# Designing a minibinder against an S4 domain protein

The target is the RNA-binding S4 domain-containing protein from a candidate division Zixibacteria bacterium.

Target sequence: MRIDDYLSTVFLIKRRTVAKDWIQAGKVRLNGGRTKPGHDVNAGDLIEIYYKNHKLKVEVLEVPGKSIPKAQAENYYKPIEDLEV

Starting binder sequence: HHLSREEKIRIAIEIARSLVEEARRGRVRTLEQVARFLNAIDELLDLGRIPAERIFEFYDYLRRNGRRIGASDDTLRDAEDQREKVRAFLEA

Predicted complex (target, then binder):
């Protein structure tokens, strides 16, 4: 699954178009490096997301095969860091 | 996760109105703010509740400023599609 698709599917960045823009702006890192919207995500990957007021780092636990309920989204990743400003 | 329908509506309206006011003051400068607005309006459309027409000012601001904020053509098209859904809802 593409990282832009993953971020929207697990509700980390709800709109896929916005997720693509976030990644292209360099506000998403994959395994410590800059990434592209089309890069595949695998279980065990580390994703960093830079918001205005905080940084979120998650470990990918599972890649969903299809759309999922929002209530189940937290089953797919584990927060590692959530640093507020 | 225990929010009632009416609480969800009230919160989403507050978010949308706050972001319209930020846009009027030229303070919408991040993709996070754009995302929060679009998500709030999505929720209001799902719940069948749209606030007054002032929200169209956010779309006008985004049309003028969205590329500077980092919104792609695809994101701007998504915003225009949402604007059309809002307009259709209000005319029904």
């Amino acid at each position: 699954m593409r990282i832009d698709d993953y971020l929207s599917t697990v509700f980390l960045i709800k709109r896929r178009t916005v997720a693509k823009d976030w990644i292209q702006a360099g506000k998403v890192r994959l395994n410590g490096g800059r990434t592209k919207p089309g890069h595949d995500v695998n279980a065990g990957d580390l994703i960093e997301i830079y918001y205005k007021n905080h940084k979120l780092k998650v470990e990918v636990l599972e890649v969903p095969g299809k759309s999922i309920p929002k209530a189940q989204a937290e089953n797919y990743y584990k927060p590692i860091e959530d640093l507020e400003v | 996760h225990h929010l009632s329908r009416e609480e969800k509506i009230r919160i989403a309206i507050e978010i949308a109105r706050s972001l319209v006011e930020e846009a009027r003051r030229g303070r919408v400068r991040t993709l996070e703010q754009v995302a929060r607005f679009l998500n709030a309006i999505d929720e209001l459309l799902d719940l069948g509740r749209i606030p007054a027409e002032r929200i169209f000012e956010f779309y006008d601001y985004l049309r003028r400023n969205g590329r500077r904020i980092g919104a792609s053509d695809d994101t701007l098209r998504d915003a225009e599609d949402q604007r059309e859904k809002v307009r259709a809802f209000l005319e029904a």

All structures and binding outcomes here are computed predictions, and none has been measured in an experiment.

## Step 1

What does the binder swap L38→F do in helix 2?

It is predicted to boost binding and enters the working design. L38 rests against the target's R15, while F38 reaches V18 as well. The larger ring probably covers more nonpolar surface.

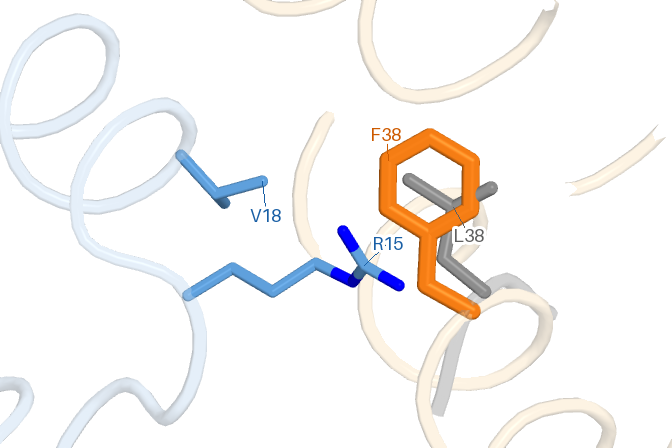
L38→F beside target R15 and V18, with the old side chain gray, the new one orange and target residues blue. The close-ups each come from a single predicted structure, whose polar contacts are dashed; only those that persist from model to model count as bonds in the text.

## Step 2

How does A71→L fare in a binder loop?

It brings a predicted gain and is kept. Both alanine and leucine only graze the target's D21, so the contacts do not explain the improvement.

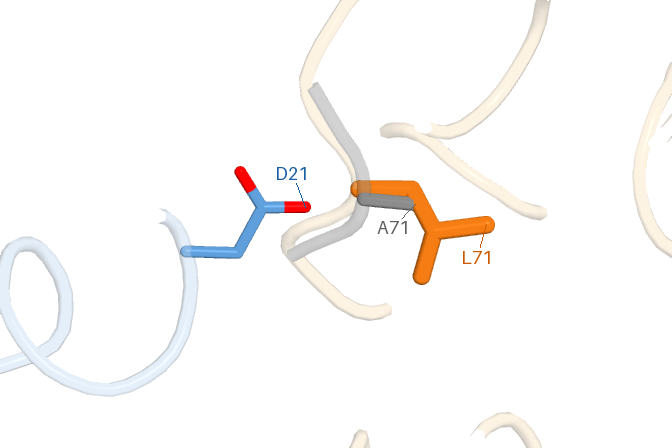
A71→L beside target D21.

## Step 3

What if F38→L and L71→F are made together?

The predicted loss is large, and both swaps are dropped. The binder can no longer be placed reliably on the target. Step 1 suggests that giving up F38's contact with target V18 costs something, but the share due to F71 is unknown.

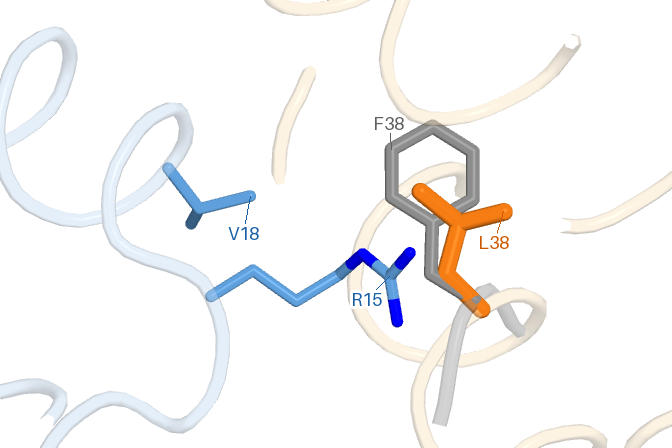
F38→L with target R15 and V18.

## Step 4

What follows from N39→S in helix 2?

This swap is predicted to diminish binding, so N39 stays. Asparagine lies against the target's K14, which the shorter serine hardly reaches. Side-chain length may matter here.

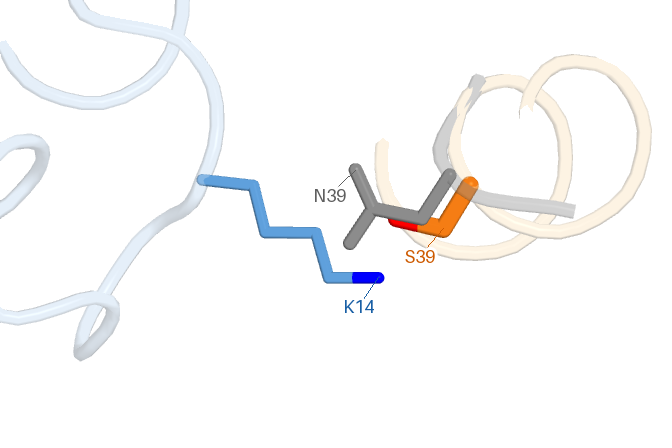
N39→S beside target K14.

## Step 5

How do L31→I and N39→D act together in helix 2?

They give a predicted gain, and both join the working design. I31 keeps leucine's contacts with target D21 and W22, and D39 still lies against target K14. A negative charge may suit that lysine, or isoleucine may fit more snugly, but neither swap can be credited alone.

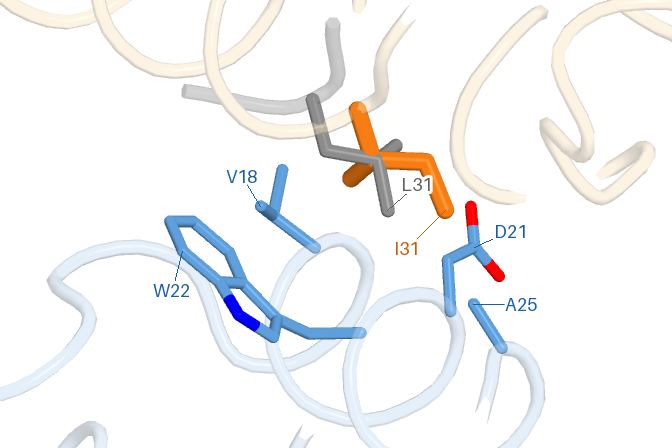
L31→I among target V18, D21, W22 and A25.

## Step 6

What happens with I31→E?

It is predicted to diminish binding sharply and is discarded. I31 sits against target D21 and W22, whereas E31 finds no lasting partner and the binder shifts position. A carboxylate is probably unwelcome beside the acidic D21 and the largely nonpolar ring of W22.

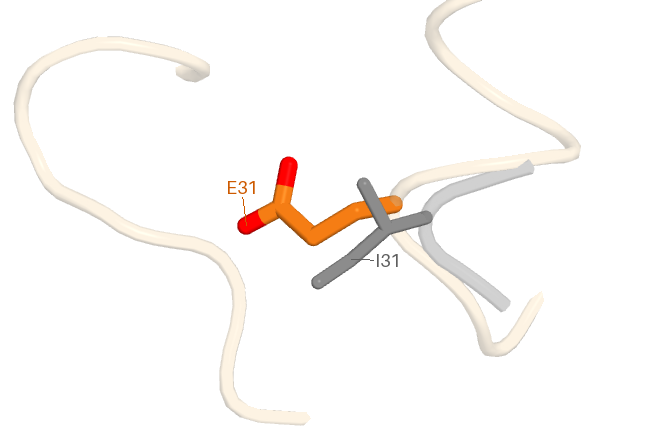
I31→E, with the old binder overlaid on the new pose and no target residue near enough to draw.

## Step 7

What does T75→Q do in helix 4?

A large predicted loss leaves T75 in place. Threonine hydrogen-bonds to the target's D21 and to the backbone of its T17. Glutamine merely brushes T17, and the binder docks differently. Its polar group likely sits too far out to replace threonine's hydroxyl.

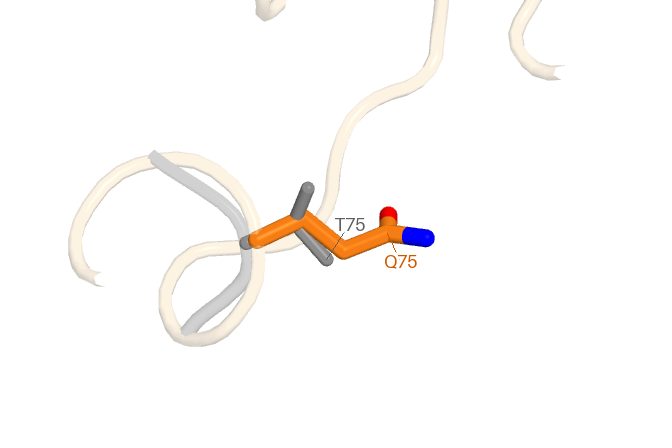
T75→Q, with the old binder overlaid on the new pose and no target residue in drawing range.

## Step 8

How does I31→V compare with the working design?

Predicted binding is about the same, and I31 is retained. Valine preserves the contacts with target D21 and W22, while binder A35 settles against W22, perhaps offsetting the smaller side chain.

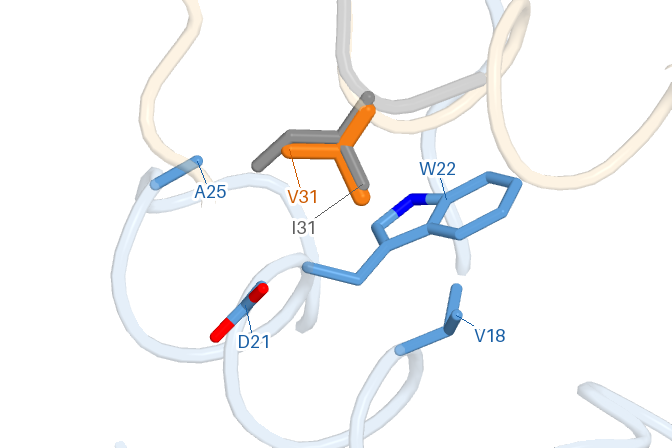
I31→V among target V18, D21, W22 and A25.

## Step 9

What comes of A35→S in helix 2?

The prediction is essentially unchanged, so A35 stays. Both small residues only skim target V18 and W22, and the added hydroxyl gains no hydrogen bond to the target.

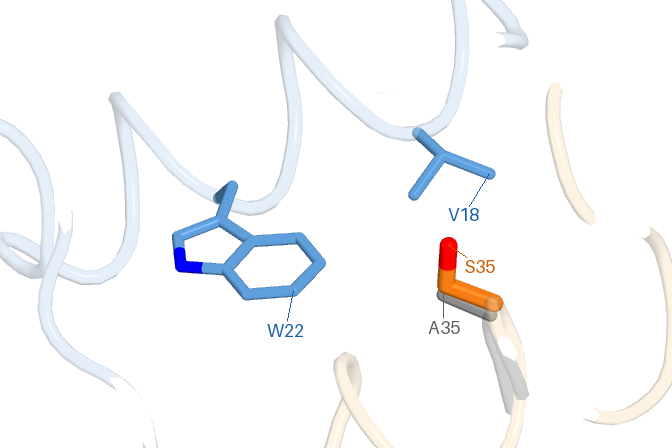
A35→S beside target V18 and W22.

## Step 10

What is the effect of the loop swap S72→Y?

It causes a large predicted loss and is set aside. S72 hydrogen-bonds to target D21 through both backbone and side chain. Y72 holds no consistent contact, and the binder sits differently. The long ring probably cannot reproduce serine's close approach.

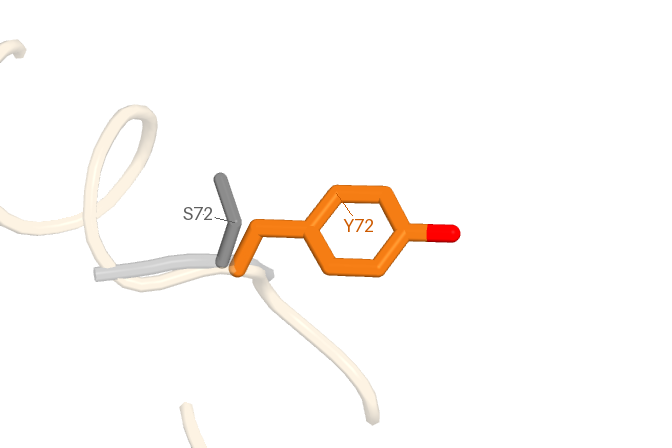
S72→Y, with the old binder overlaid on the new pose and no target residue near enough to show.

## Step 11

Where does A35→V lead?

Valine is predicted to diminish binding greatly and is not adopted. It presses on target V18, which alanine only skims, and binder D42 gains a salt bridge to target K14. These added contacts do not explain the loss, though a branched side chain may crowd the site or suit the helix less well.

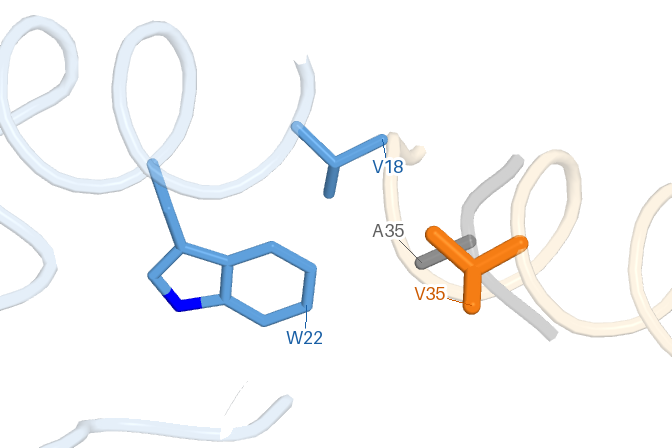
A35→V beside target V18 and W22.

## Step 12

What if F38→S is paired with D78→Y in helix 4?

The pair brings a large predicted loss, and neither is kept. In the working design, F38 covers target R15 and V18, while D78 forms a salt bridge with R15 and a hydrogen bond with target T17. With that ring and charge replaced, no dependable binding arrangement emerges. Either swap, or both, could be responsible.

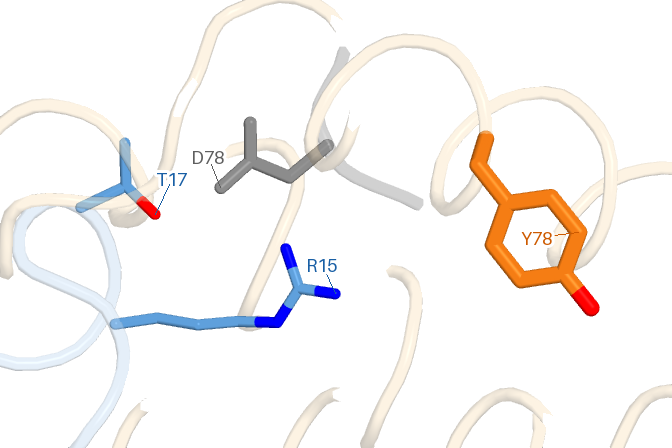
D78→Y with target R15 and T17, the variant overlaid on the earlier design's pose.

## Step 13

How does the design respond to L71→H?

The predicted loss is large, so L71 remains. Histidine adds a hydrogen bond to target D21, which leucine only grazes, so the contacts leave the result unexplained. A new hydrogen bond need not repay the cost of pulling polar groups out of water.

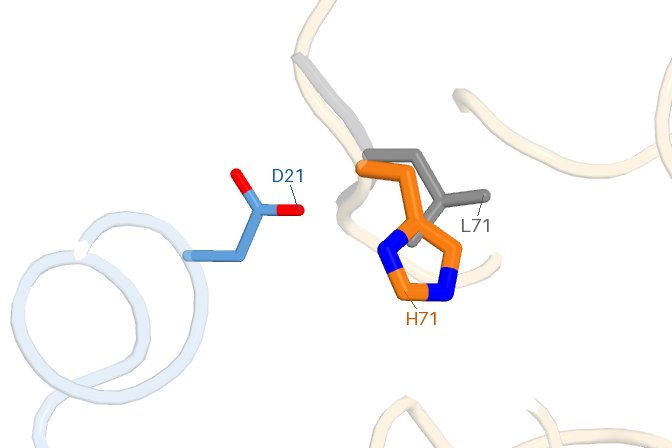
L71→H beside target D21.

## Step 14

What does E32→Q change in helix 2?

It is predicted to diminish binding, and E32 stays. Both residues lie against target W22 and Y51, but the hydrogen bond moves from the target's backbone at K52 to that at Y50. The original bond, or glutamate's charge near the target's lysines, may be more favorable.

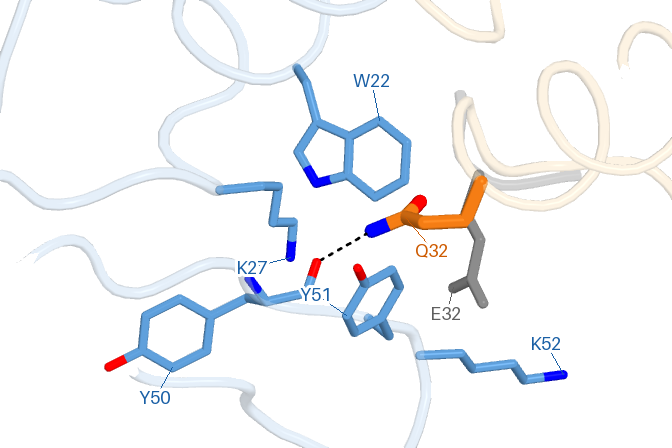
E32→Q among target W22, K27, Y50, Y51 and K52.

## Step 15

How does A35→F turn out?

It produces a large predicted loss and is rejected. Alanine lightly touches target V18 and W22, but with phenylalanine the binder's placement becomes uncertain. Taken with the serine and valine results, this suggests there is room only for a small side chain.

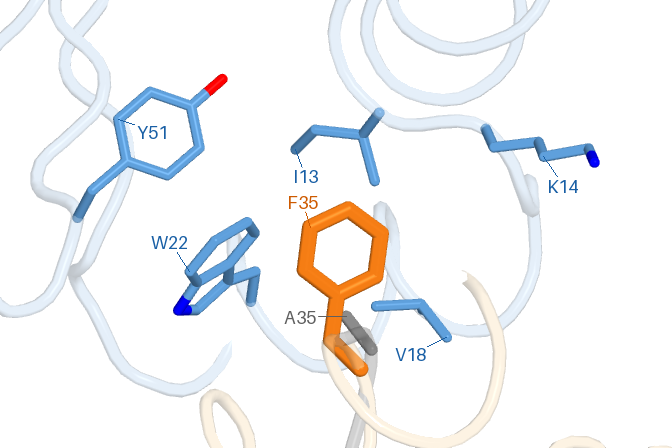
A35→F among target I13, K14, V18, W22 and Y51.

## Step 16

What results from G70→N in the loop?

Predicted binding stays roughly level, and G70 is retained. Glycine's faint contact with target D21 disappears, while binder I31 picks up target V18. Neither change appears to matter much.

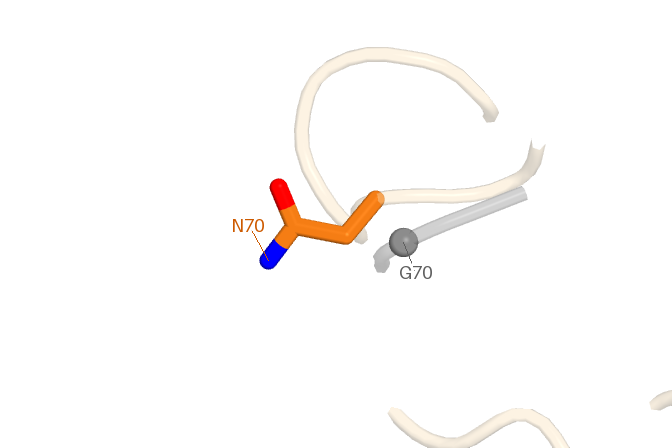
G70→N, with no target residue near enough to draw.

## What the target wants from a binder

The best design comes from step 5 and carries L31→I, L38→F, N39→D and A71→L. It shows a large predicted gain over the start, with a confidently modelled interface.

Final binder sequence: HHLSREEKIRIAIEIARSLVEEARRGRVRTIEQVARFFDAIDELLDLGRIPAERIFEFYDYLRRNGRRIGLSDDTLRDAEDQREKVRAFLEA

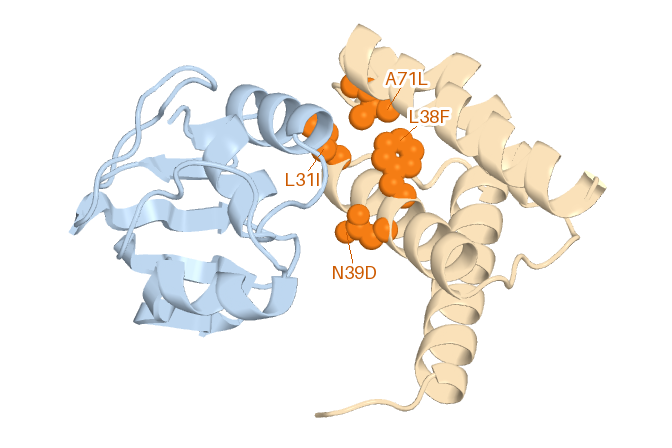
The final complex, with the target pale blue, the binder pale orange and side chains that differ from the start as orange spheres.

On binder helix 2, the predictions favor an aromatic ring at 38 against target R15 and V18, and a branched nonpolar residue at 31 against target D21 and W22. They prefer glutamate at binder position 32, alanine or serine at 35, and enough length at 39 to reach target K14.

The favored polar contacts run from binder S72 and T75 to target D21, from binder T75 and D78 to target T17, and from binder D42 and D78 to target R15, although neither acid is tested alone. Leucine does best at binder position 71, for reasons the contacts do not reveal.

The predictions argue against giving the binder a negative charge at 31, bulk at 35, histidine at 71, or long replacements for the short hydroxyl side chains at 72 and 75.